Engineer: The target is a DUF424 family protein from Methanosarcinaceae archaeon Am2, and the binder is a nanobody, numbered sequentially along its chain.

Target: MYVKTYKSEKNFMVAVCDRDLIGQKLKNEKCEIHVSASFYQGNEADAETVTRLLMSATTANLIGKKSVSCAIDCELIDPDSVIYFGDIPHALYFTI

Starting design: EVQLVESGGGLVQAGGSLRLSCVASGITIENSNMAWYRQPPGNERDWVATITRRRTFYADSVKGRFTVSRDNAKNTLYLQMNSLEPEDTATYYCWDRKNNIWGQGTLVTVSS

Structure prediction before any mutation:
């Protein structure tokens, strides 16, 4: 997986992407997403590293089966809230 | 309004035990994603433990020594701290992930 972090004074955002999705444009009946390298392509990381980063995240943006599974497994994301582009899951988490 | 209030901190000798409490109001903590953080003197706030609906997660530095739990009837989050070490000295905070609300903190001092 690729993981990229974005830190500000009050927020820590974690972007996670499956490696094979970089550069793809994904579409469903409602919307389109570009899996841009500038947003998602940070360091390579395993599931343990991604999970530790997600524990600290105030927001998360995840795309791909492996990436979204990390967030579901640590219960950051409810499986019922996942958006699909064909077979590819996408999930967003925000603090209010 | 959501409010979190930590208590149970104090002075304890190394090897000792302490249980912290975090009482929640304005939210129901049952099934909530909540966490404990700590801020050692002069340092940044570090993640300690997280509890979700079905799971618990721990930082490597506390694994096997600390246990996070909750009592839904009392709407209270707990941190049981065993085998305390001087490096565990910090202000401990609870955090509600959904609302991004922090408690005021409770100080734990571990003497050698």
């Amino acid at each position: 997986m690729y993981v990229k972090t974005y830190k500000s004074e009050k927020n820590f955002m974690v972007a996670v992407c499956d490696r094979d999705l970089i550069g793809q444009k994904l579409k469903n009946e409602k919307c389109e997403i570009h899996v841009s390298a500038s947003f998602y392509q940070g360091n390579e990381a395993d599931a343990e590293t991604v999970t530790r980063l997600l524990m600290s995240a105030t927001t998360a943006n995840l795309i791909g089966k492996k990436s979204v599974s990390c967030a579901i497994d640590c219960e950051l994301i409810d499986p019922d809230s996942v958006i699909y582009f064909g077979d590819i899951p996408h999930a967003l988490y925000f603090t209010i | 309004e959501v409010q979190l209030v930590e208590s149970g901190g104090g002075l304890v000798q190394a090897g000792g035990s302490l249980r912290l409490s975090c009482v929640a109001s304005g939210i129901t903590i049952e099934n909530s994603n909540m966490a404990w953080y700590r801020q050692p003197p002069g340092n940044e706030r570090d993640w300690v433990a997280t509890i979700t609906r079905r799971r618990t997660f721990y930082a490597d530095s506390v694994k096997g020594r600390f246990t996070v739990s909750r009592d839904n009837a009392k709407n209270t989050l707990y941190l049981q701290m065993n085998s305390l070490e001087p490096e565990d000295t910090a202000t401990y905070y609870c955090w509600d992930r959904k609302n991004n609300i922090w408690g005021q903190g409770t100080l734990v001092t571990v003497s050698s």

How does the starting design sit?

Analyst: Every structure and outcome here is computed rather than measured. The binder's Trp47, Thr50 and Phe57 gather around target Met55. Its CDR2 loop hydrogen-bonds to target Glu75 and the backbone of Asp73, while CDR3 reaches the target's backbone around Met55 and touches Leu76, Tyr93 and Thr95.

Engineer: What does R97S, in CDR3, do?

Analyst: Predicted affinity decreases sharply. Arg97 hydrogen-bonds to the backbone of target Leu54, Met55 and Ala57, at the end of a helix, and lies against Leu76 and Tyr93. Serine is probably too short to reach, and the variant has no reliable placement.

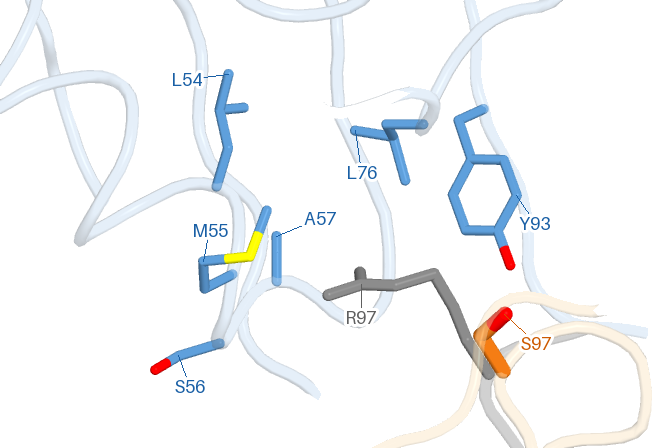
R97S laid onto the earlier pose near target Leu54, Met55 and Ala57, with the old side chain gray, the new one orange and target residues blue. Here and below, any dashes link polar atoms that lie close in one sampled model; the text counts only contacts that most of the models share.

Engineer: And a larger residue there, R97F?

Analyst: This too is predicted to impair binding greatly, and no trustworthy pose emerges. A phenyl ring offers bulk but cannot donate the hydrogen bonds that arginine makes to the target's backbone.

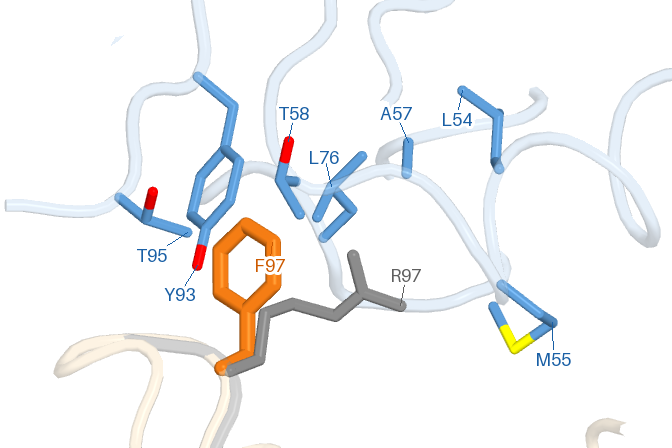
R97F laid onto the earlier pose, near target Met55, Leu76 and Tyr93.

Engineer: What about R55Y, in CDR2?

Analyst: The modelled interface deteriorates. The binder's Arg55 hydrogen-bonds to the backbone of target Asp73. With tyrosine the pose is uncertain, so the contacts cannot say why it fares worse. The starting design remains the running best.

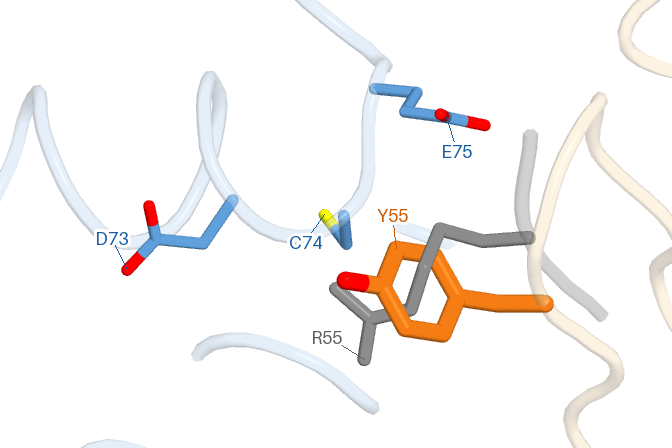
R55Y beside target Asp73, Cys74 and Glu75.

Engineer: How does F57L, also in CDR2, fare?

Analyst: Predicted affinity decreases. The binder's Phe57 rests against target Met55 and Cys74, whose sulfur-containing side chains suit an aromatic ring. The smaller leucine may cover them less well, though its pose is too doubtful to show that.

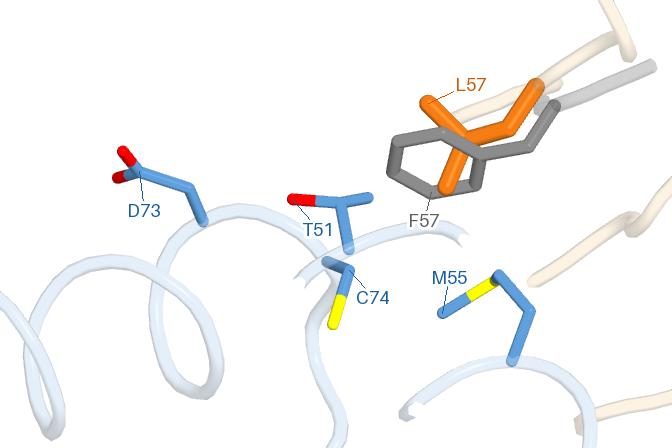
F57L beside target Met55 and Cys74.

Engineer: What happens with N33W, in CDR1?

Analyst: The modelled interface improves, and this becomes the running best. Asn33 only grazes target Glu75, whereas tryptophan settles against target Met55, plausibly burying more of that hydrophobic side chain. Elsewhere, binder Tyr37 gains a hydrogen bond to target Ser56, and binder Lys98 meets target Ile96 through packing and a backbone hydrogen bond.

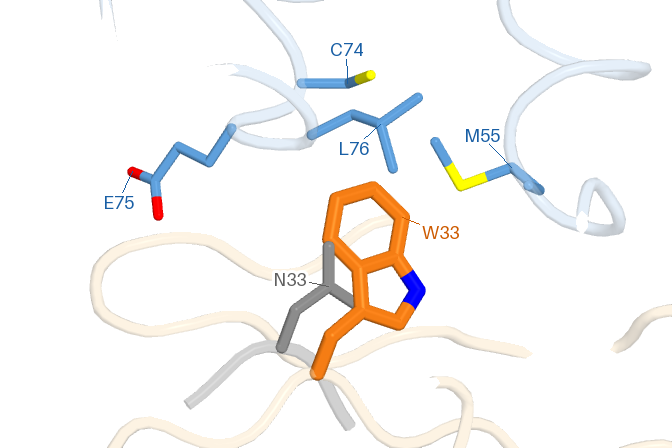
N33W with target Met55, Cys74, Glu75 and Leu76.

Engineer: With Trp33 in place, what does T52L do in CDR2?

Analyst: It is predicted to impair binding. Thr52 sits against target Glu75 and hydrogen-bonds to it. Leucine has no polar group to offer, which may explain the loss, but the variant's pose is unreliable.

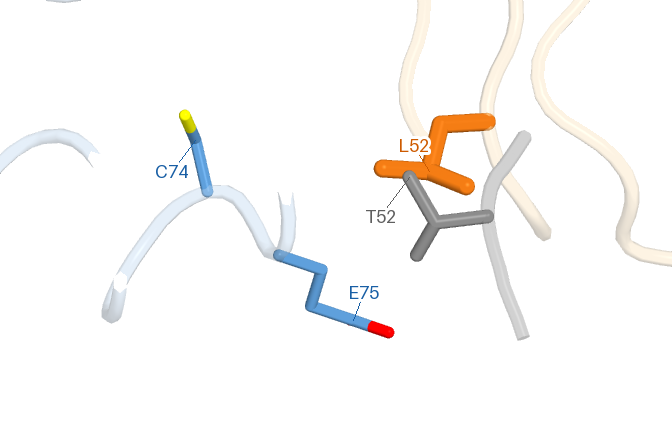
T52L near target Cys74 and Glu75.

Engineer: And R97V, back in CDR3?

Analyst: Predicted affinity decreases steeply, with no dependable pose. Short, nonpolar valine presumably cannot reach the target backbone that Arg97 binds, and its side chain could not hydrogen-bond there anyway.

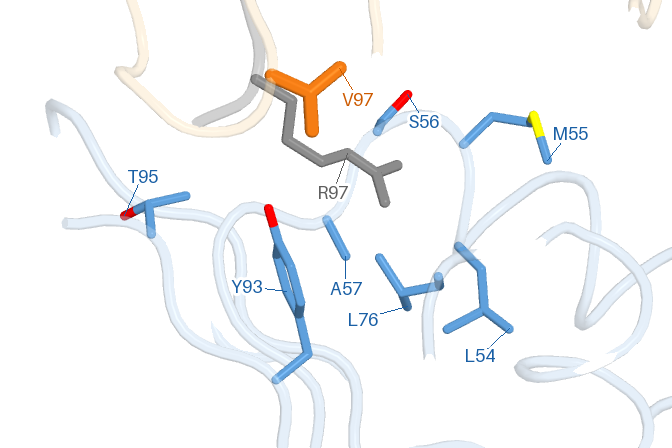
R97V laid onto the earlier pose, near target Leu54, Met55 and Ala57.

Engineer: What about R53Y, in CDR2?

Analyst: Predicted affinity is essentially unchanged. Arginine and tyrosine both hydrogen-bond to target Glu75 through their own backbone, so the side chain seems to matter little. The running best keeps Arg53.

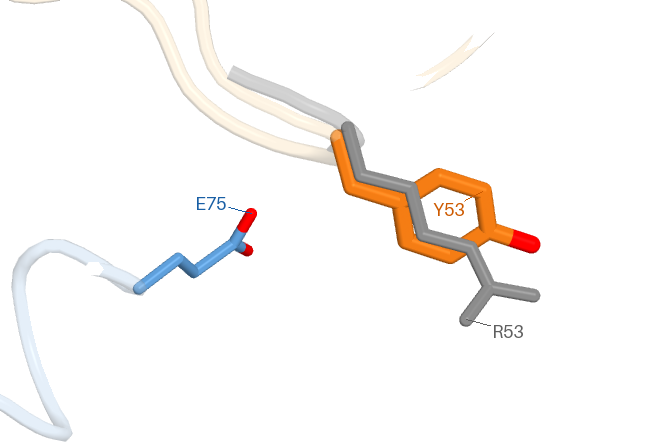
R53Y with target Glu75.

Engineer: How does R55L turn out?

Analyst: It is predicted to improve binding greatly, and it joins N33W in the running best. The binder gives up arginine's hydrogen bond to the backbone of target Asp73, and leucine nestles against target Cys74 and Glu75 instead. Compact nonpolar contact apparently outweighs that bond. Tyrosine, tried before Trp33 was present, fared worse than arginine, so shape may matter as well as hydrophobicity.

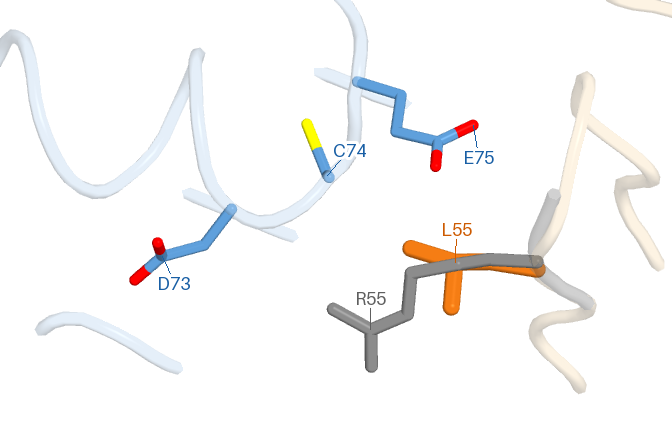
R55L beside target Asp73, Cys74 and Glu75.

Engineer: What does R97K do on that design?

Analyst: Predicted affinity increases, so Lys97 is carried forward. Like arginine, it hydrogen-bonds to the backbone of target Leu54, Met55 and Ala57 and lies along Leu76 and Tyr93. Both are long and positively charged, which suits the free carbonyls at a helix end. The contacts are the same, so they do not explain lysine's advantage.

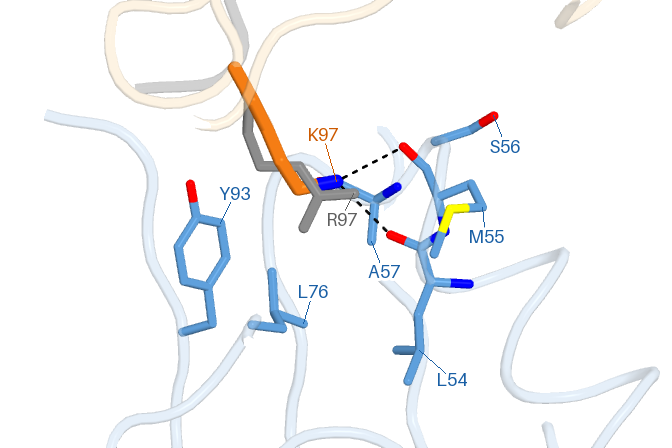
R97K with target Leu54, Met55, Ala57, Leu76 and Tyr93.

Engineer: And F57L again, now on this running best?

Analyst: The modelled interface deteriorates badly. Where phenylalanine covers target Met55 and Cys74, leucine only brushes Met55. Binder Thr50 also loses target Met55, and binder Trp33 loses the contacts it has by now with target Cys74 and Glu75. A new contact between binder Asn100 and target Thr58 does not compensate. The ring seems to support the packing of its neighbours too.

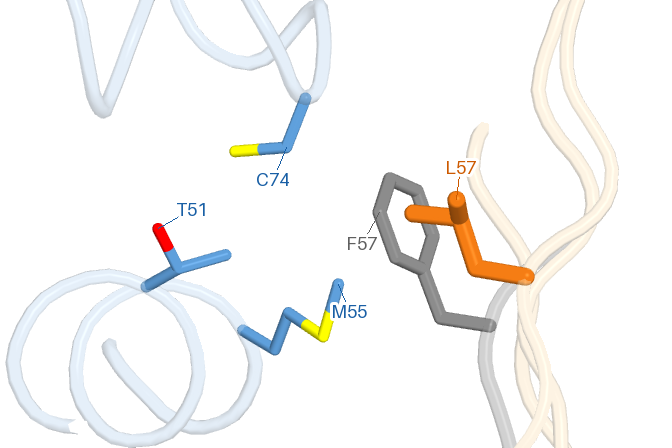
F57L near target Thr51, Met55 and Cys74.

Engineer: What comes of K97N?

Analyst: Predicted affinity decreases by a wide margin, and the binder has no convincing placement. Asparagine can donate hydrogen bonds, but it is shorter than lysine and uncharged. Polarity alone appears insufficient for the target backbone around Met55.

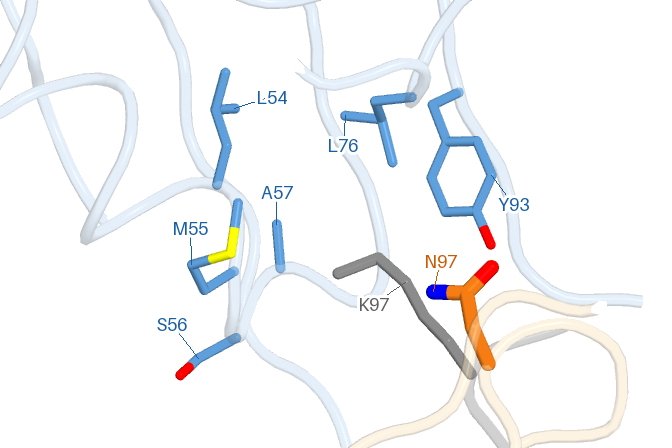
K97N laid onto the earlier pose, near target Leu54, Met55 and Ala57.

Engineer: How about F57Y?

Analyst: That edit is predicted to impair binding. Tyrosine rests against target Met55 and Cys74 just as phenylalanine does, so the contacts leave the drop unexplained. Its hydroxyl may be costly to accommodate in this nonpolar spot.

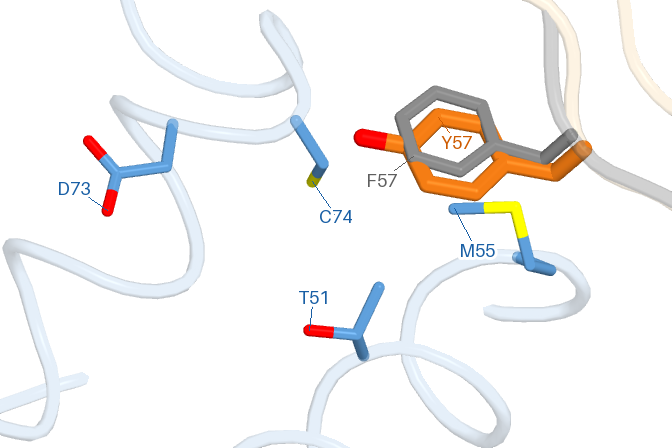
F57Y beside target Met55 and Cys74.

Engineer: What does T52W do?

Analyst: The modelled interface deteriorates severely, leaving no credible pose. Tryptophan replaces the hydroxyl that bonds to target Glu75 with a large ring system, which probably crowds CDR2 where it approaches the target.

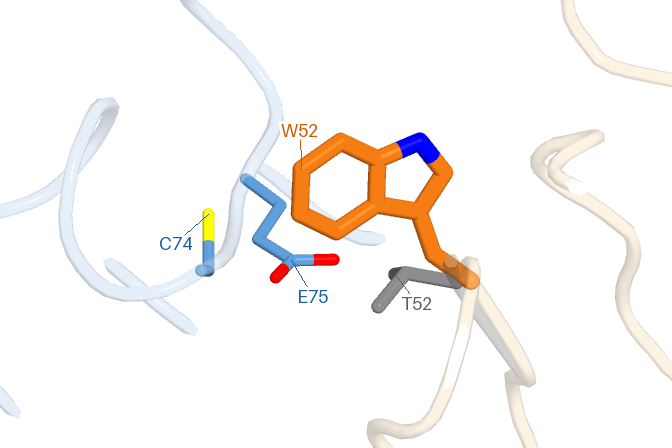
T52W laid onto the earlier pose, near target Cys74 and Glu75.

Engineer: And T52N?

Analyst: Predicted affinity holds about steady, and Thr52 stays. Asparagine hydrogen-bonds to the backbone of target Cys74 in place of threonine's bond to Glu75. The binder's Arg53 and Arg54 lose their backbone hydrogen bonds to Glu75, and its Trp33 loses touch with that residue. The contacts do not fully explain the even result, but a small polar residue seems to have more than one way to fit here.

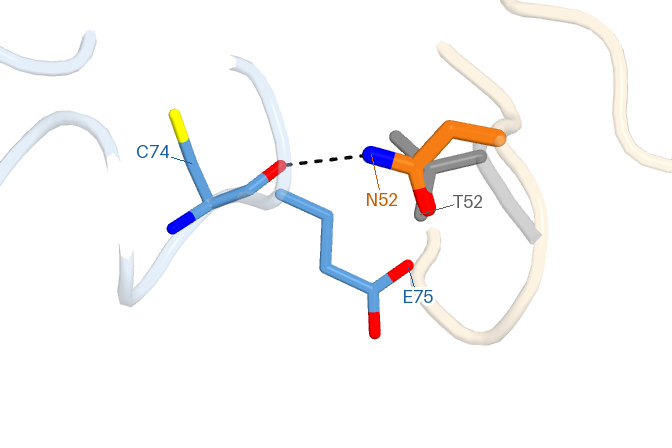
T52N with target Cys74 and Glu75.

Engineer: What about K97S?

Analyst: It is predicted to impair binding heavily, again without a reliable pose. Serine likely falls short of the target backbone that lysine reaches, and even with Trp33 and Leu55 in the binder the loss is not absorbed.

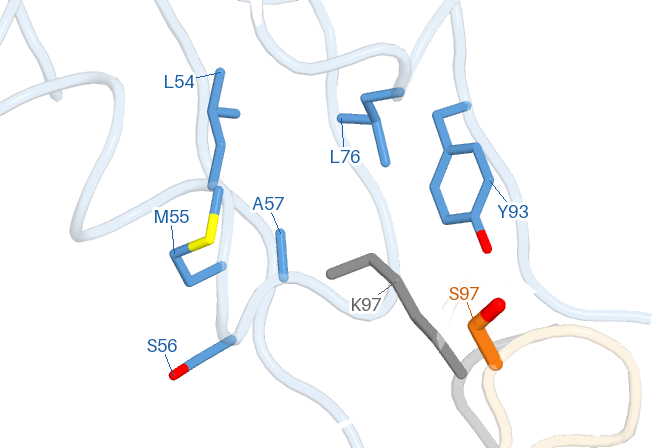
K97S laid onto the earlier pose, near target Leu54, Met55 and Ala57.

Engineer: Which design is best overall?

Analyst: The one carrying N33W/R55L/R97K. Its predicted affinity is far above that of the start, and its interface is modelled with confidence.

Final design: EVQLVESGGGLVQAGGSLRLSCVASGITIENSWMAWYRQPPGNERDWVATITRRLTFYADSVKGRFTVSRDNAKNTLYLQMNSLEPEDTATYYCWDKKNNIWGQGTLVTVSS

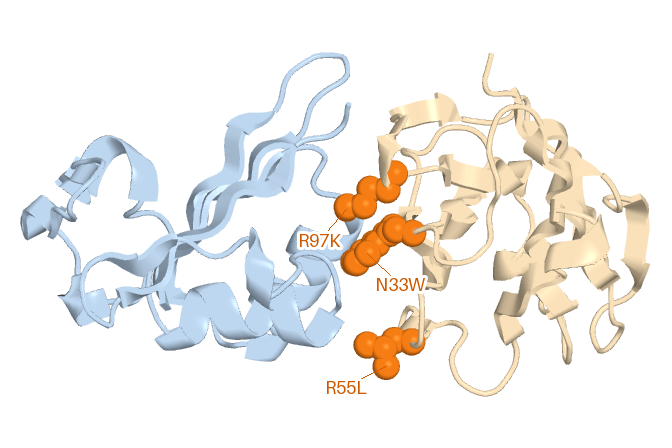
The whole final complex, with the target pale blue, the binder pale orange and the side chains from N33W/R55L/R97K as orange spheres.

Engineer: So what does this target want from a binder?

Analyst: The predictions favor a long, positively charged side chain at binder position 97, reaching the backbone of target Leu54, Met55 and Ala57. Lysine does best, followed by arginine, while serine, valine, asparagine and phenylalanine all bring large predicted losses.

They also favor close nonpolar cover over target Met55 and Cys74. The binder's Trp33 spans both and extends to Glu75 and Leu76, its Phe57 lies against both, and its Leu55 covers Cys74 and Glu75. Leucine or tyrosine at binder position 57 is best avoided, as is tyrosine at 55.

Beside target Glu75, they favor a small polar residue at binder position 52, threonine or asparagine, over leucine or tryptophan. In the final design, binder Arg54 adds a salt bridge to Glu75, while position 53 bonds through its backbone and accepts tyrosine as readily as arginine.